Target: 8-oxo-dGTP diphosphatase (the sequence may be one domain of it): MTEVVAALIWDQNKFMICQRPDNKARGLLWEFVGGKVEPGETKEQALVRECQEELAITLNVGEVFMDVTHEYPDLTVHLTLFHATIREGIPQKLEHNDIRWITVDEIDQYEFCPADEEILRKLKVIM

Starting nanobody, with both chains numbered sequentially as shown: DVQLQASGGGSVQAGGSLRLSCVASQNLSVRSILGWYRQVPGSQRERVALISLNDTYYAGSVEGRFTISRDNAKNSIYLQMNNLKPEDSAVYYCRAADGRAYWGQGTQVTVSS

Modelled complex:
């Protein structure tokens, strides 16, 4: 089981979504920015590192919004999603095909990774 | 802009098969993410199957029984539904996403016990 962290990055009433590159598993599906936790890191440390590497930003990492476990044919993921905001930097798409800021009402306009399905349902209910 | 026309629904007894078709009004990009969803009245729309450039996904309730496929030459996506169960009864919708999503009209599937 792979430990993955991701950020629900807010700017007022919008949050950031990122499109996976077409040369990777689940290519062109949308997700939240993040990555694998490396040995010796806390989840929060991993998230700050991943956002610096992928977006060139420094996060303020907030509370956990939700965690989920999802089985893909190629791996099982335990995803922990944190509330976050940008402390410094302007996001750059260093690894993703595209980056967008969306409202909760726009979720249905995008095709997300299966692991994010429960998270998106919760966002639509409480927001 | 892009219009999707779903067909192939109908009534069938449990254990039977149906094949749904969805035809796009324009060529679908090979990068388009194509899918089938279903909805029972009073419930949220459920994702049943997806096909992308590199991957397929199936809901656990249909895995092993349903197969999504695409035919780019015919601008079509298909859902082969085998070993149908009464709980598969729903309106089925096709969807195409290429940055933004487009929905087809639904086709009713009714499975009798």

Nothing here was measured: the structures are modelled, and the effect of each change was inferred from how favorably a structure prediction model rated the interface.

### Candidate 1: Tyr57 to Arg

As for Tyr57 to Arg, the binder was predicted to end up binding worse than the starting design, which remained the parent. Tyr57 sits in CDR2, where its ring packed against the target's Pro114. The model could not settle on a placement for the arginine variant, so there are no new contacts to read. A likely reason is that a charged, flexible chain is a poor substitute for an aromatic ring against proline.

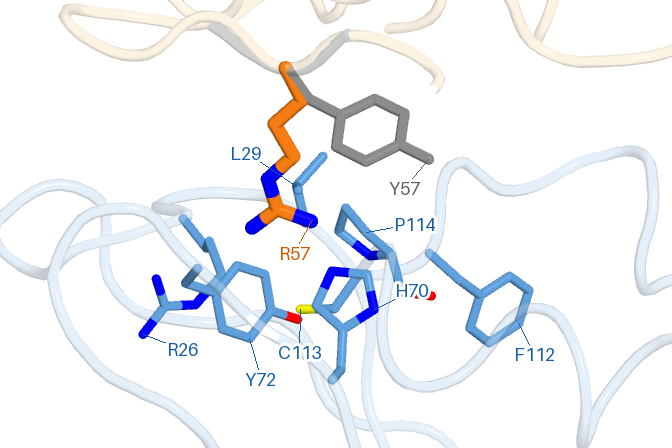
Tyr57 to Arg laid onto the earlier design's pose, with the old side chain in gray, the new one in orange and target residues including Arg26, Leu29 and Pro114 in blue. In every panel, a dashed line is a polar contact in that particular model; the text goes by what most predictions agree on, which may be fewer bonds.

### Candidate 2: Val30 to Ser

Bottom line on Val30 to Ser: improved binding, by prediction, and by a plain margin. This CDR1 change was carried forward into a new parent. Neither the valine nor the serine made a steady contact with the target, so the contacts don't explain the gain. Serine is smaller and more polar, and any benefit may be indirect, through the loop itself.

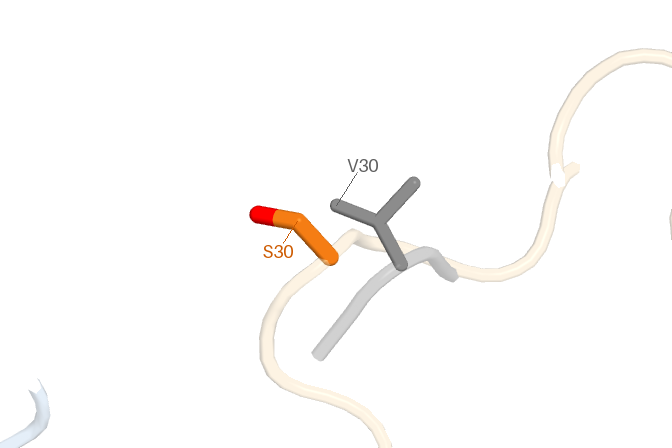
Val30 to Ser, with no target residue close enough to be drawn.

### Candidate 3: Ile33 to Tyr

With Ile33 to Tyr, the binder may well bind the target far less avidly, according to the model, and the parent stayed put. Ile33, in CDR1, packed against the target's Leu28, Leu29 and Glu111. With tyrosine there, the model no longer gave a reliable placement. Tyrosine is larger and carries a polar hydroxyl, so it probably fits poorly where a compact greasy side chain had been.

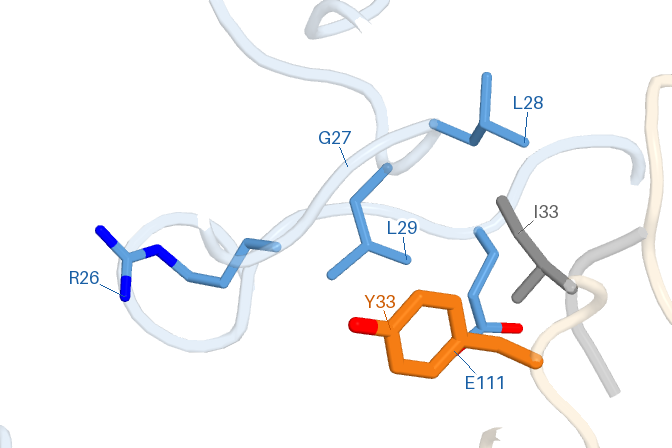
Ile33 to Tyr, with the target's Leu28, Leu29 and Glu111 among the residues drawn.

### Candidate 4: Arg31 to Leu, Ile33 to Phe and Asn54 to Leu

This triple change is worth a look, because it was predicted to impair binding to the target severely. The parent was kept. In CDR1, Arg31 had formed a salt bridge with the target's Asp22 and packed on Leu28, next to Ile33's contacts. In CDR2, Asn54 made only light contact around Asp22 to Gly27. The variant had no trustworthy pose. Leucine cannot replace arginine's charge opposite Asp22, which may be part of the trouble, but the three changes can't be separated.

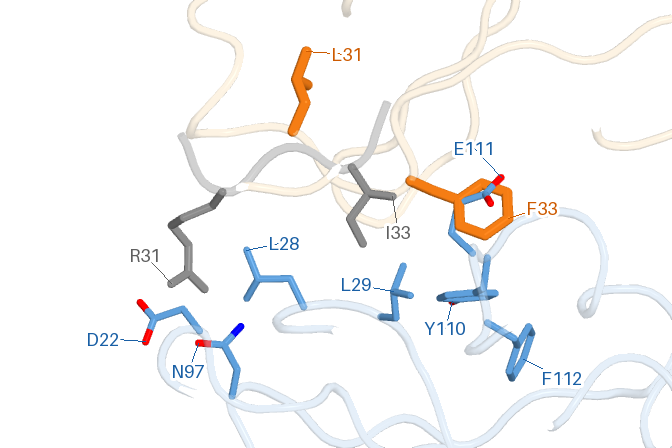
Arg31 to Leu and Ile33 to Phe laid onto the earlier design's pose, with the target's Asp22, Leu28, Leu29 and Glu111 among the residues drawn.

### Candidate 5: Arg31 to Ile and Asn54 to Phe

As for Arg31 to Ile with Asn54 to Phe, the binder was predicted to end up binding far worse, and the parent was unchanged. The same two loops were involved: Arg31 gave up its charge pairing with the target's Asp22, and the small polar Asn54 became a large aromatic. Again the model found no dependable placement. Losing the positive charge is a plausible cause, though the phenylalanine could be just as much to blame.

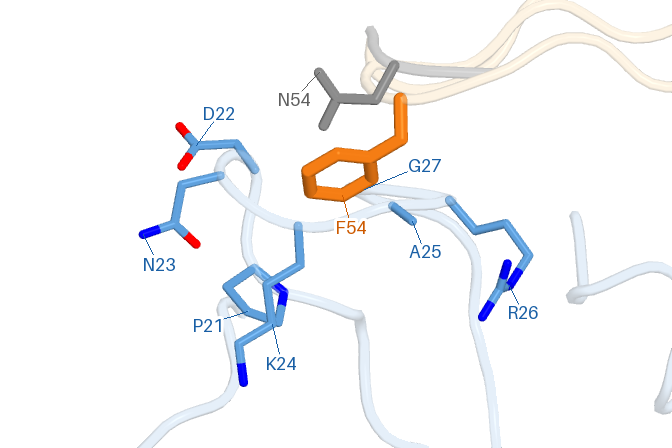
Asn54 to Phe laid onto the earlier design's pose, with the target's Asp22 to Gly27 among the residues drawn.

### Candidate 6: Arg31 to Trp and Gly99 to Leu

Bottom line on Arg31 to Trp with Gly99 to Leu: much poorer binding, as modelled, so the parent carried on. Tryptophan offers plenty of surface but no charge for the target's Asp22. Gly99, in CDR3, had only grazed the target's Trp30, Arg100, Gln109 and Tyr110, and leucine adds bulk there. No reliable pose came out, and either change could account for that.

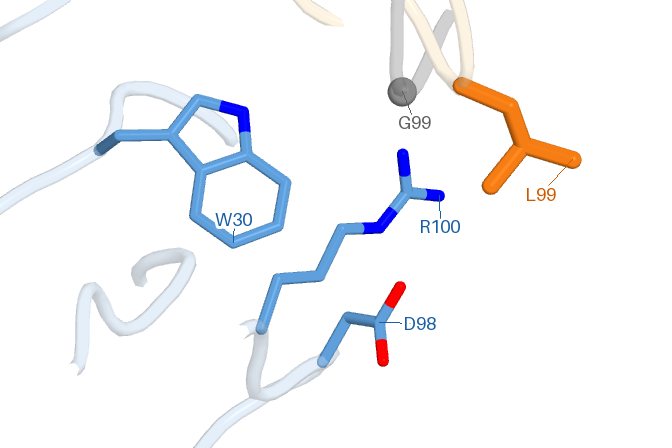
Gly99 to Leu laid onto the earlier design's pose, with the target's Trp30, Asp98 and Arg100 drawn.

### Candidate 7: Ser52 to Met and Ala97 to Thr

With Ser52 to Met and Ala97 to Thr, the binder may well bind the target far more avidly, on the model's reading. Both changes went into a new parent. In CDR2, Ser52 had only grazed the target's Gly27, while Met52 packed on Arg26 and Leu29. In CDR3, Thr97 lightly touched Gln109 as well as Glu111, which was all Ala97 had reached. Ala101 also gained a backbone hydrogen bond to Gln109. Methionine's longer nonpolar chain probably helped it reach Leu29, but the pair shares the credit.

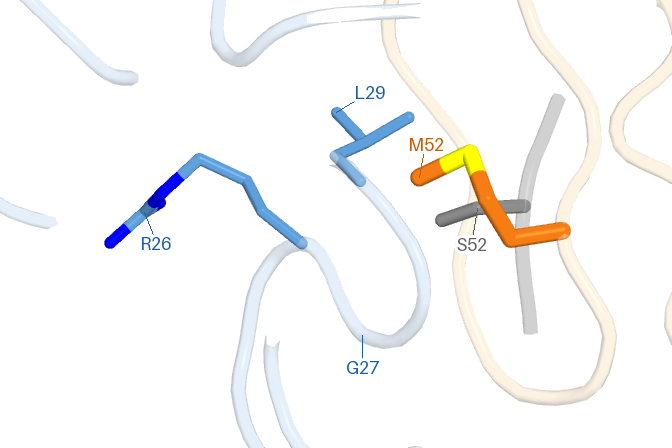
Ser52 to Met, with the target's Arg26, Gly27 and Leu29 drawn.

### Candidate 8: Ala101 to Pro

Ala101 to Pro is worth a look, because it was predicted to impair binding to the target, by a plain margin. The parent was retained. Ala101, in CDR3, had packed on the target's Gln109 and hydrogen-bonded to it through its own backbone. Pro101 kept the packing but lost the hydrogen bond, plausibly because proline's backbone has less hydrogen-bonding capacity. A new salt bridge from the binder's Arg47 to the target's Glu117 did not make up for it.

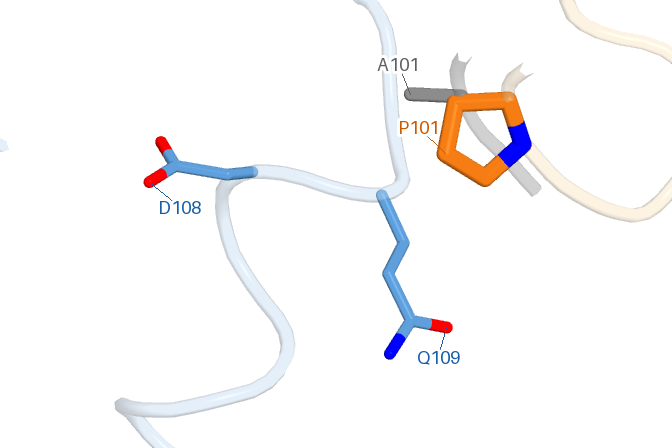
Ala101 to Pro, with the target's Asp108 and Gln109 drawn.

### Candidate 9: Leu53 to Gly, Asn54 to Gly and Ala101 to Pro

As for these three changes together, the binder was predicted to end up binding far worse, and the parent held. Leu53 had packed on the target's Asp22, but Gly53 merely grazed Leu28. Asn54's side chain had hydrogen-bonded to the backbone of Asp22, and Gly54 touched nothing steadily. Pro101 behaved as it had alone. The result was worse than for proline by itself, so the two glycines, which have no side chains to offer, probably added to the damage.

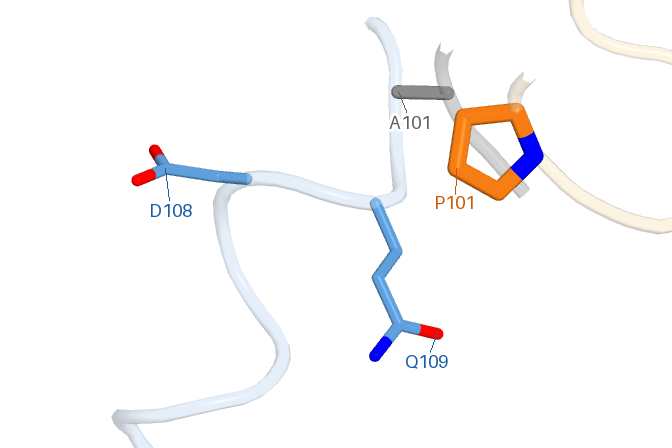
Ala101 to Pro, here in the triple variant, with the target's Asp108 and Gln109 drawn.

### Candidate 10: Leu53 to Asn, Asp55 to Trp and Ala101 to Val

Bottom line on this trio: much poorer binding, by prediction, with no change of parent. In CDR2, Leu53's packing on the target's Asp22 and Asp55's side-chain hydrogen bond to the backbone of Arg26 were both put at risk, as was Ala101's contact with Gln109 in CDR3. No pose could be trusted. Swapping a small acid for a bulky tryptophan looks disruptive, but nothing here isolates it.

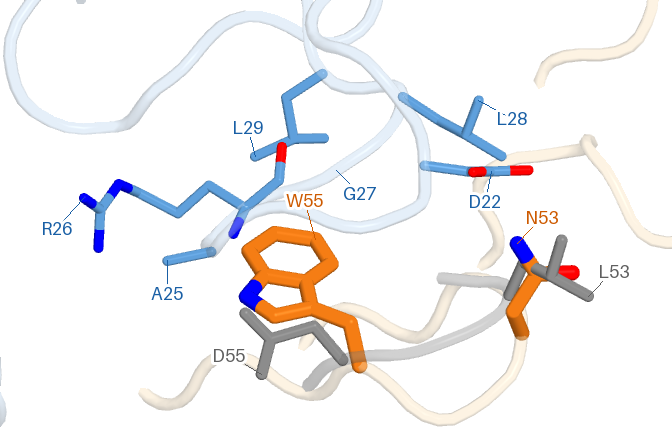
Leu53 to Asn and Asp55 to Trp laid onto the earlier design's pose, with the target's Asp22, Arg26 and Leu28 among the residues drawn.

### Candidate 11: Asn54 to Gly

With Asn54 to Gly, the binder may well bind the target far less avidly, the model suggested, and the parent stood. This was a single change, so the loss belongs to position 54. Glycine has no side chain to replace asparagine's hydrogen bond to the backbone of the target's Asp22, the likeliest reason for the drop. Met52 also lost its packing on Arg26, while Leu53 gained contact with Leu28.

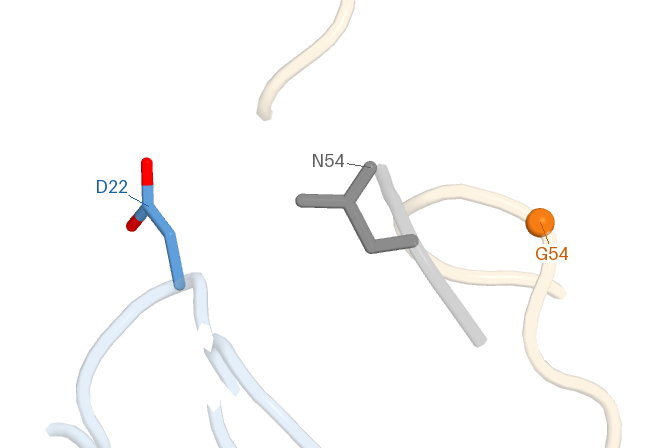
Asn54 to Gly, with the target's Asp22 drawn.

### Candidate 12: Met52 to Ser, Thr56 to Ala and Ala101 to Pro

This trio is worth a look, because it was predicted to improve binding to the target, by a plain margin. All three changes were carried forward into a new parent. Ser52 hydrogen-bonded to the backbone of the target's Gly27 and still packed on Leu29. Position 56 made no steady contact either way. Pro101 kept its packing on Gln109, and Arg47 again paired with Glu117. Leu53 spread onto Gly27 and Leu28, while Asn54 and Asp55 lost their hydrogen bonds. Proline alone had scored worse in the previous parent, so its CDR2 partners probably mattered.

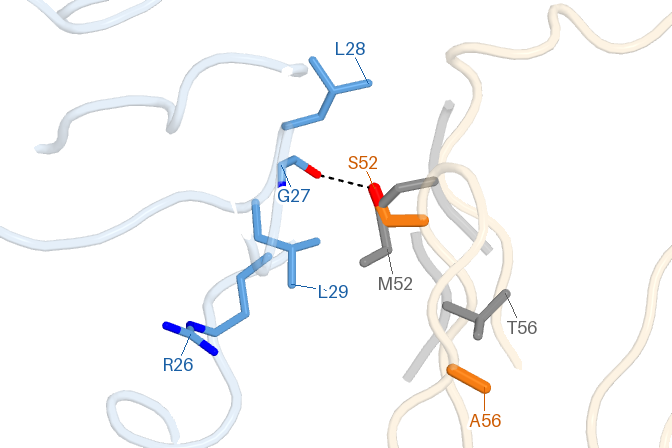
Met52 to Ser and Thr56 to Ala, with the target's Arg26, Gly27, Leu28 and Leu29 drawn.

### Candidate 13: Thr97 to Ser

As for Thr97 to Ser, the binder was predicted to end up binding worse, and the parent was left alone. Threonine had lightly touched the target's Gln109 and Glu111, but serine made no steady contact. The two differ by one methyl group, so that lost bit of surface is the probable cause. Arg95 gained some packing on Glu111, without rescuing the prediction.

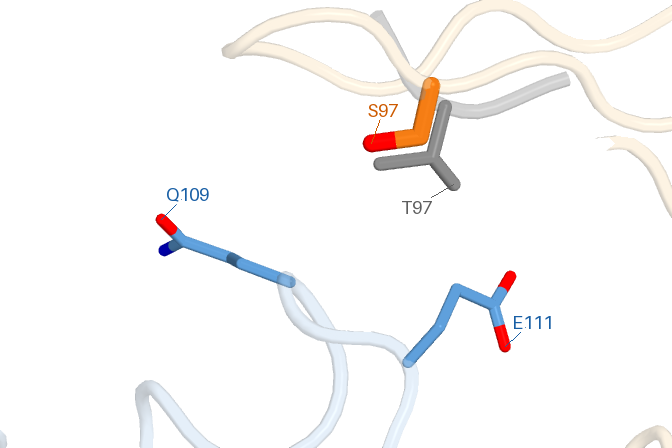
Thr97 to Ser, with the target's Gln109 and Glu111 drawn.

### Candidate 14: Leu50 to Tyr and Asp55 to Asn

Bottom line on Leu50 to Tyr with Asp55 to Asn: much poorer binding, as computed, and the parent persisted. Leu50, in CDR2, had packed on the target's Leu29 and Glu111, whereas Asp55 no longer had a steady contact to lose. The variant lacked a reliable pose. The bulkier tyrosine is the likelier culprit, but the pair was never split.

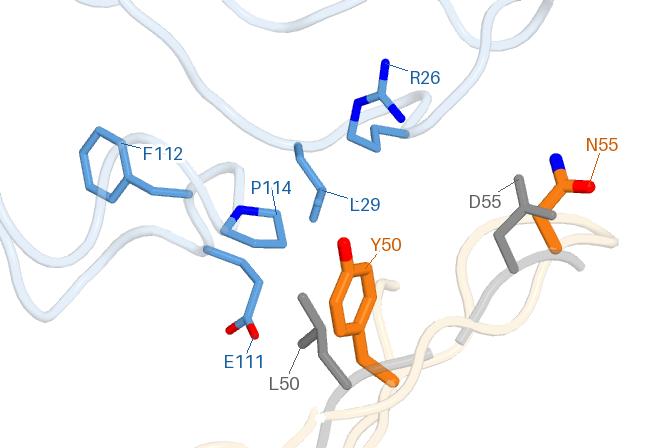
Leu50 to Tyr and Asp55 to Asn, with the target's Leu29, Glu111 and Pro114 among the residues drawn.

### Candidate 15: Leu53 to Phe

With Leu53 to Phe, the binder may well bind the target far less avidly, in the model's view, so the parent remained. Phe53 still packed on the target's Asp22 and Leu28 but lost Gly27, and Arg95 gained packing on Glu111. That is a small contact change for a large predicted loss. The rigid ring may fit less well than leucine, though the contacts only partly explain it.

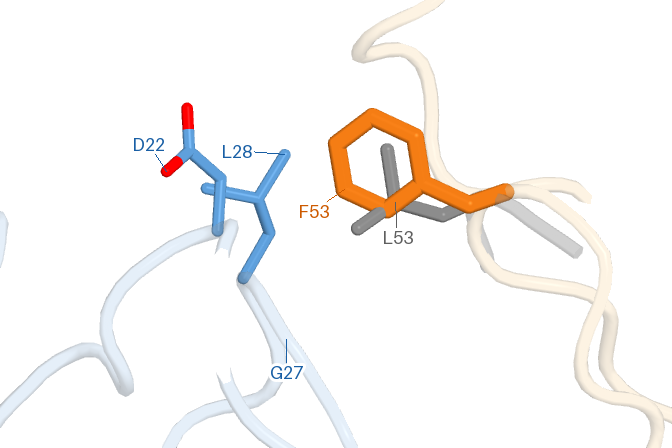
Leu53 to Phe, with the target's Asp22, Gly27 and Leu28 drawn.

### Candidate 16: Leu50 to Ser and Arg95 to Lys

This pair is worth a look, because it was predicted to impair binding to the target badly. The parent was not replaced. Lys95, in CDR3, kept both of arginine's interactions: the hydrogen bond to the backbone of the target's Asp108 and the salt bridge with Glu111. Ser50 only grazed Glu111 and lost Leu29. The binder also shifted, and Arg47 lost its links to Glu111 and the backbone of Phe112. The loss of nonpolar surface at position 50 is the more probable trigger, but that isn't proven.

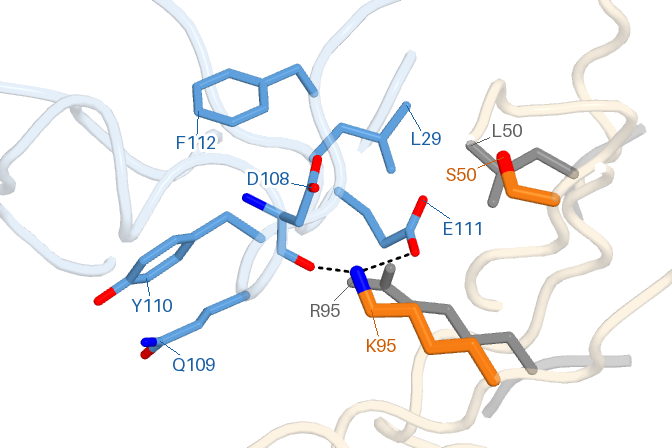
Leu50 to Ser and Arg95 to Lys, with the target's Leu29, Asp108 and Glu111 among the residues drawn.

### Candidate 17: Arg31 to Tyr and Pro101 to Ala

As for Arg31 to Tyr with Pro101 to Ala, the binder was predicted to end up binding far worse, and the parent was kept. Arg31 had paired with the target's Asp22 and packed on it and Leu28, while Pro101 had packed on Gln109. Neither replacement could be placed reliably. Tyrosine brings no positive charge for Asp22, a reasonable explanation, though the return to alanine may have contributed.

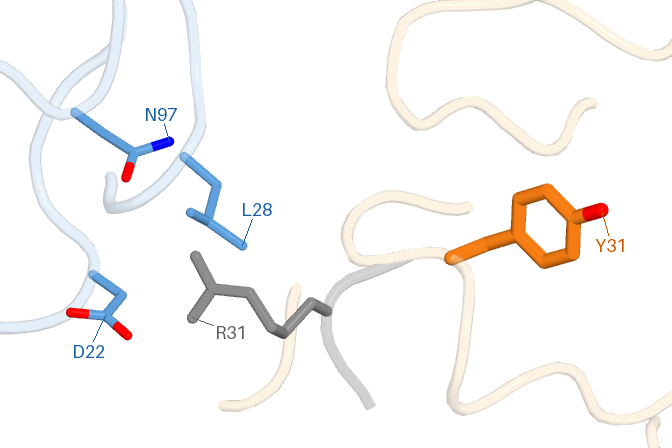
Arg31 to Tyr laid onto the earlier design's pose, with the target's Asp22, Leu28 and Asn97 drawn.

### Candidate 18: Ile33 to Phe and Thr97 to Val

Bottom line on Ile33 to Phe with Thr97 to Val: much poorer binding, by prediction, and the parent was untouched. Ile33 had packed on the target's Leu28, Leu29 and Glu111, and Thr97 had lightly touched Gln109 and Glu111. The model gave no firm pose for the pair. Phenylalanine's extra bulk at position 33 is a likely problem, but valine's share is unknown.

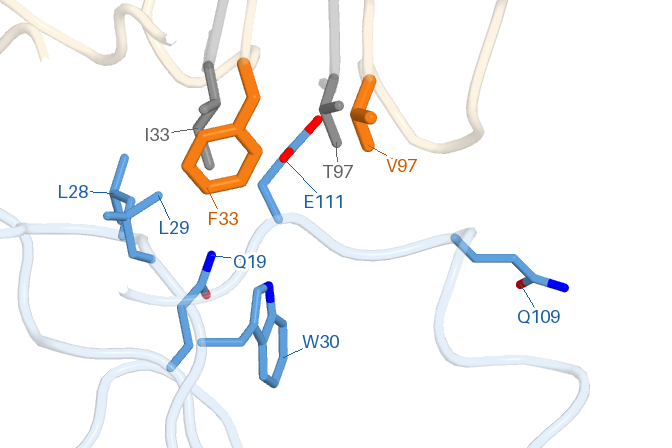
Ile33 to Phe and Thr97 to Val, with the target's Leu28, Leu29, Gln109 and Glu111 among the residues drawn.

### The best design

The parent from candidate 12 was the overall best, predicted to bind far better than the start. It differs by Val30 to Ser, Thr56 to Ala, Ala97 to Thr and Ala101 to Pro; position 52 went to methionine and came back to serine.

Final sequence: DVQLQASGGGSVQAGGSLRLSCVASQNLSSRSILGWYRQVPGSQRERVALISLNDAYYAGSVEGRFTISRDNAKNSIYLQMNNLKPEDSAVYYCRATDGRPYWGQGTQVTVSS

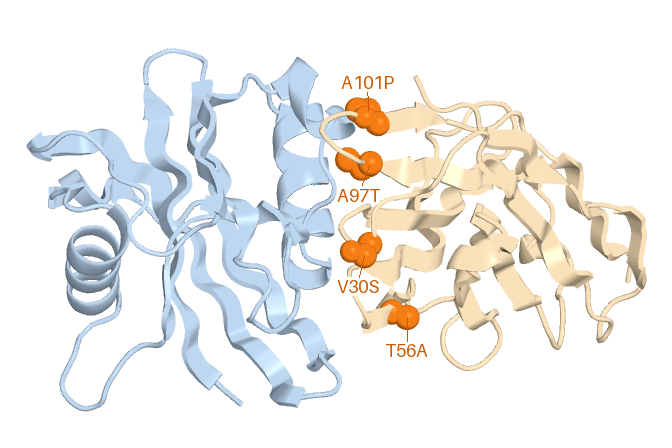
The whole final complex, with the target in pale blue, the binder in pale orange and the side chains that differ from the start as orange spheres.

### What this target wants from a binder

The predictions favor a nonpolar center with charged and polar contacts around it. Ile33, Leu50 and Leu53 cover the target's Leu28 and Leu29 region. Tyrosine at 33 and phenylalanine at 53 each lost heavily alone, so compact aliphatic side chains look safest there. The evidence at 50 comes only from paired changes.

Keep a positive charge at 31, facing Asp22: leucine, isoleucine, tryptophan and tyrosine all did badly, though always alongside other changes. Arg47 and Arg95 suit the acidic patch at Glu111 and Glu117. Lysine at 95 kept its contacts, so its own cost is unclear. An aromatic at 57 is favored over arginine.

Small polar residues suit the edge of CDR2. Serine at 52 works in the final design, although methionine also appeared in a strongly improved pair. Asn54 should not simply become glycine, yet its hydrogen bond to Asp22 was absent from the best design, so that bond is not essential in every context. In CDR3, threonine at 97 is favored over serine.

Proline at 101 is the reminder to test changes in context: it was predicted to hurt alone, then formed part of an improved trio. Above all, avoid extra bulk at the nonpolar center and loss of charge opposite the target's acids.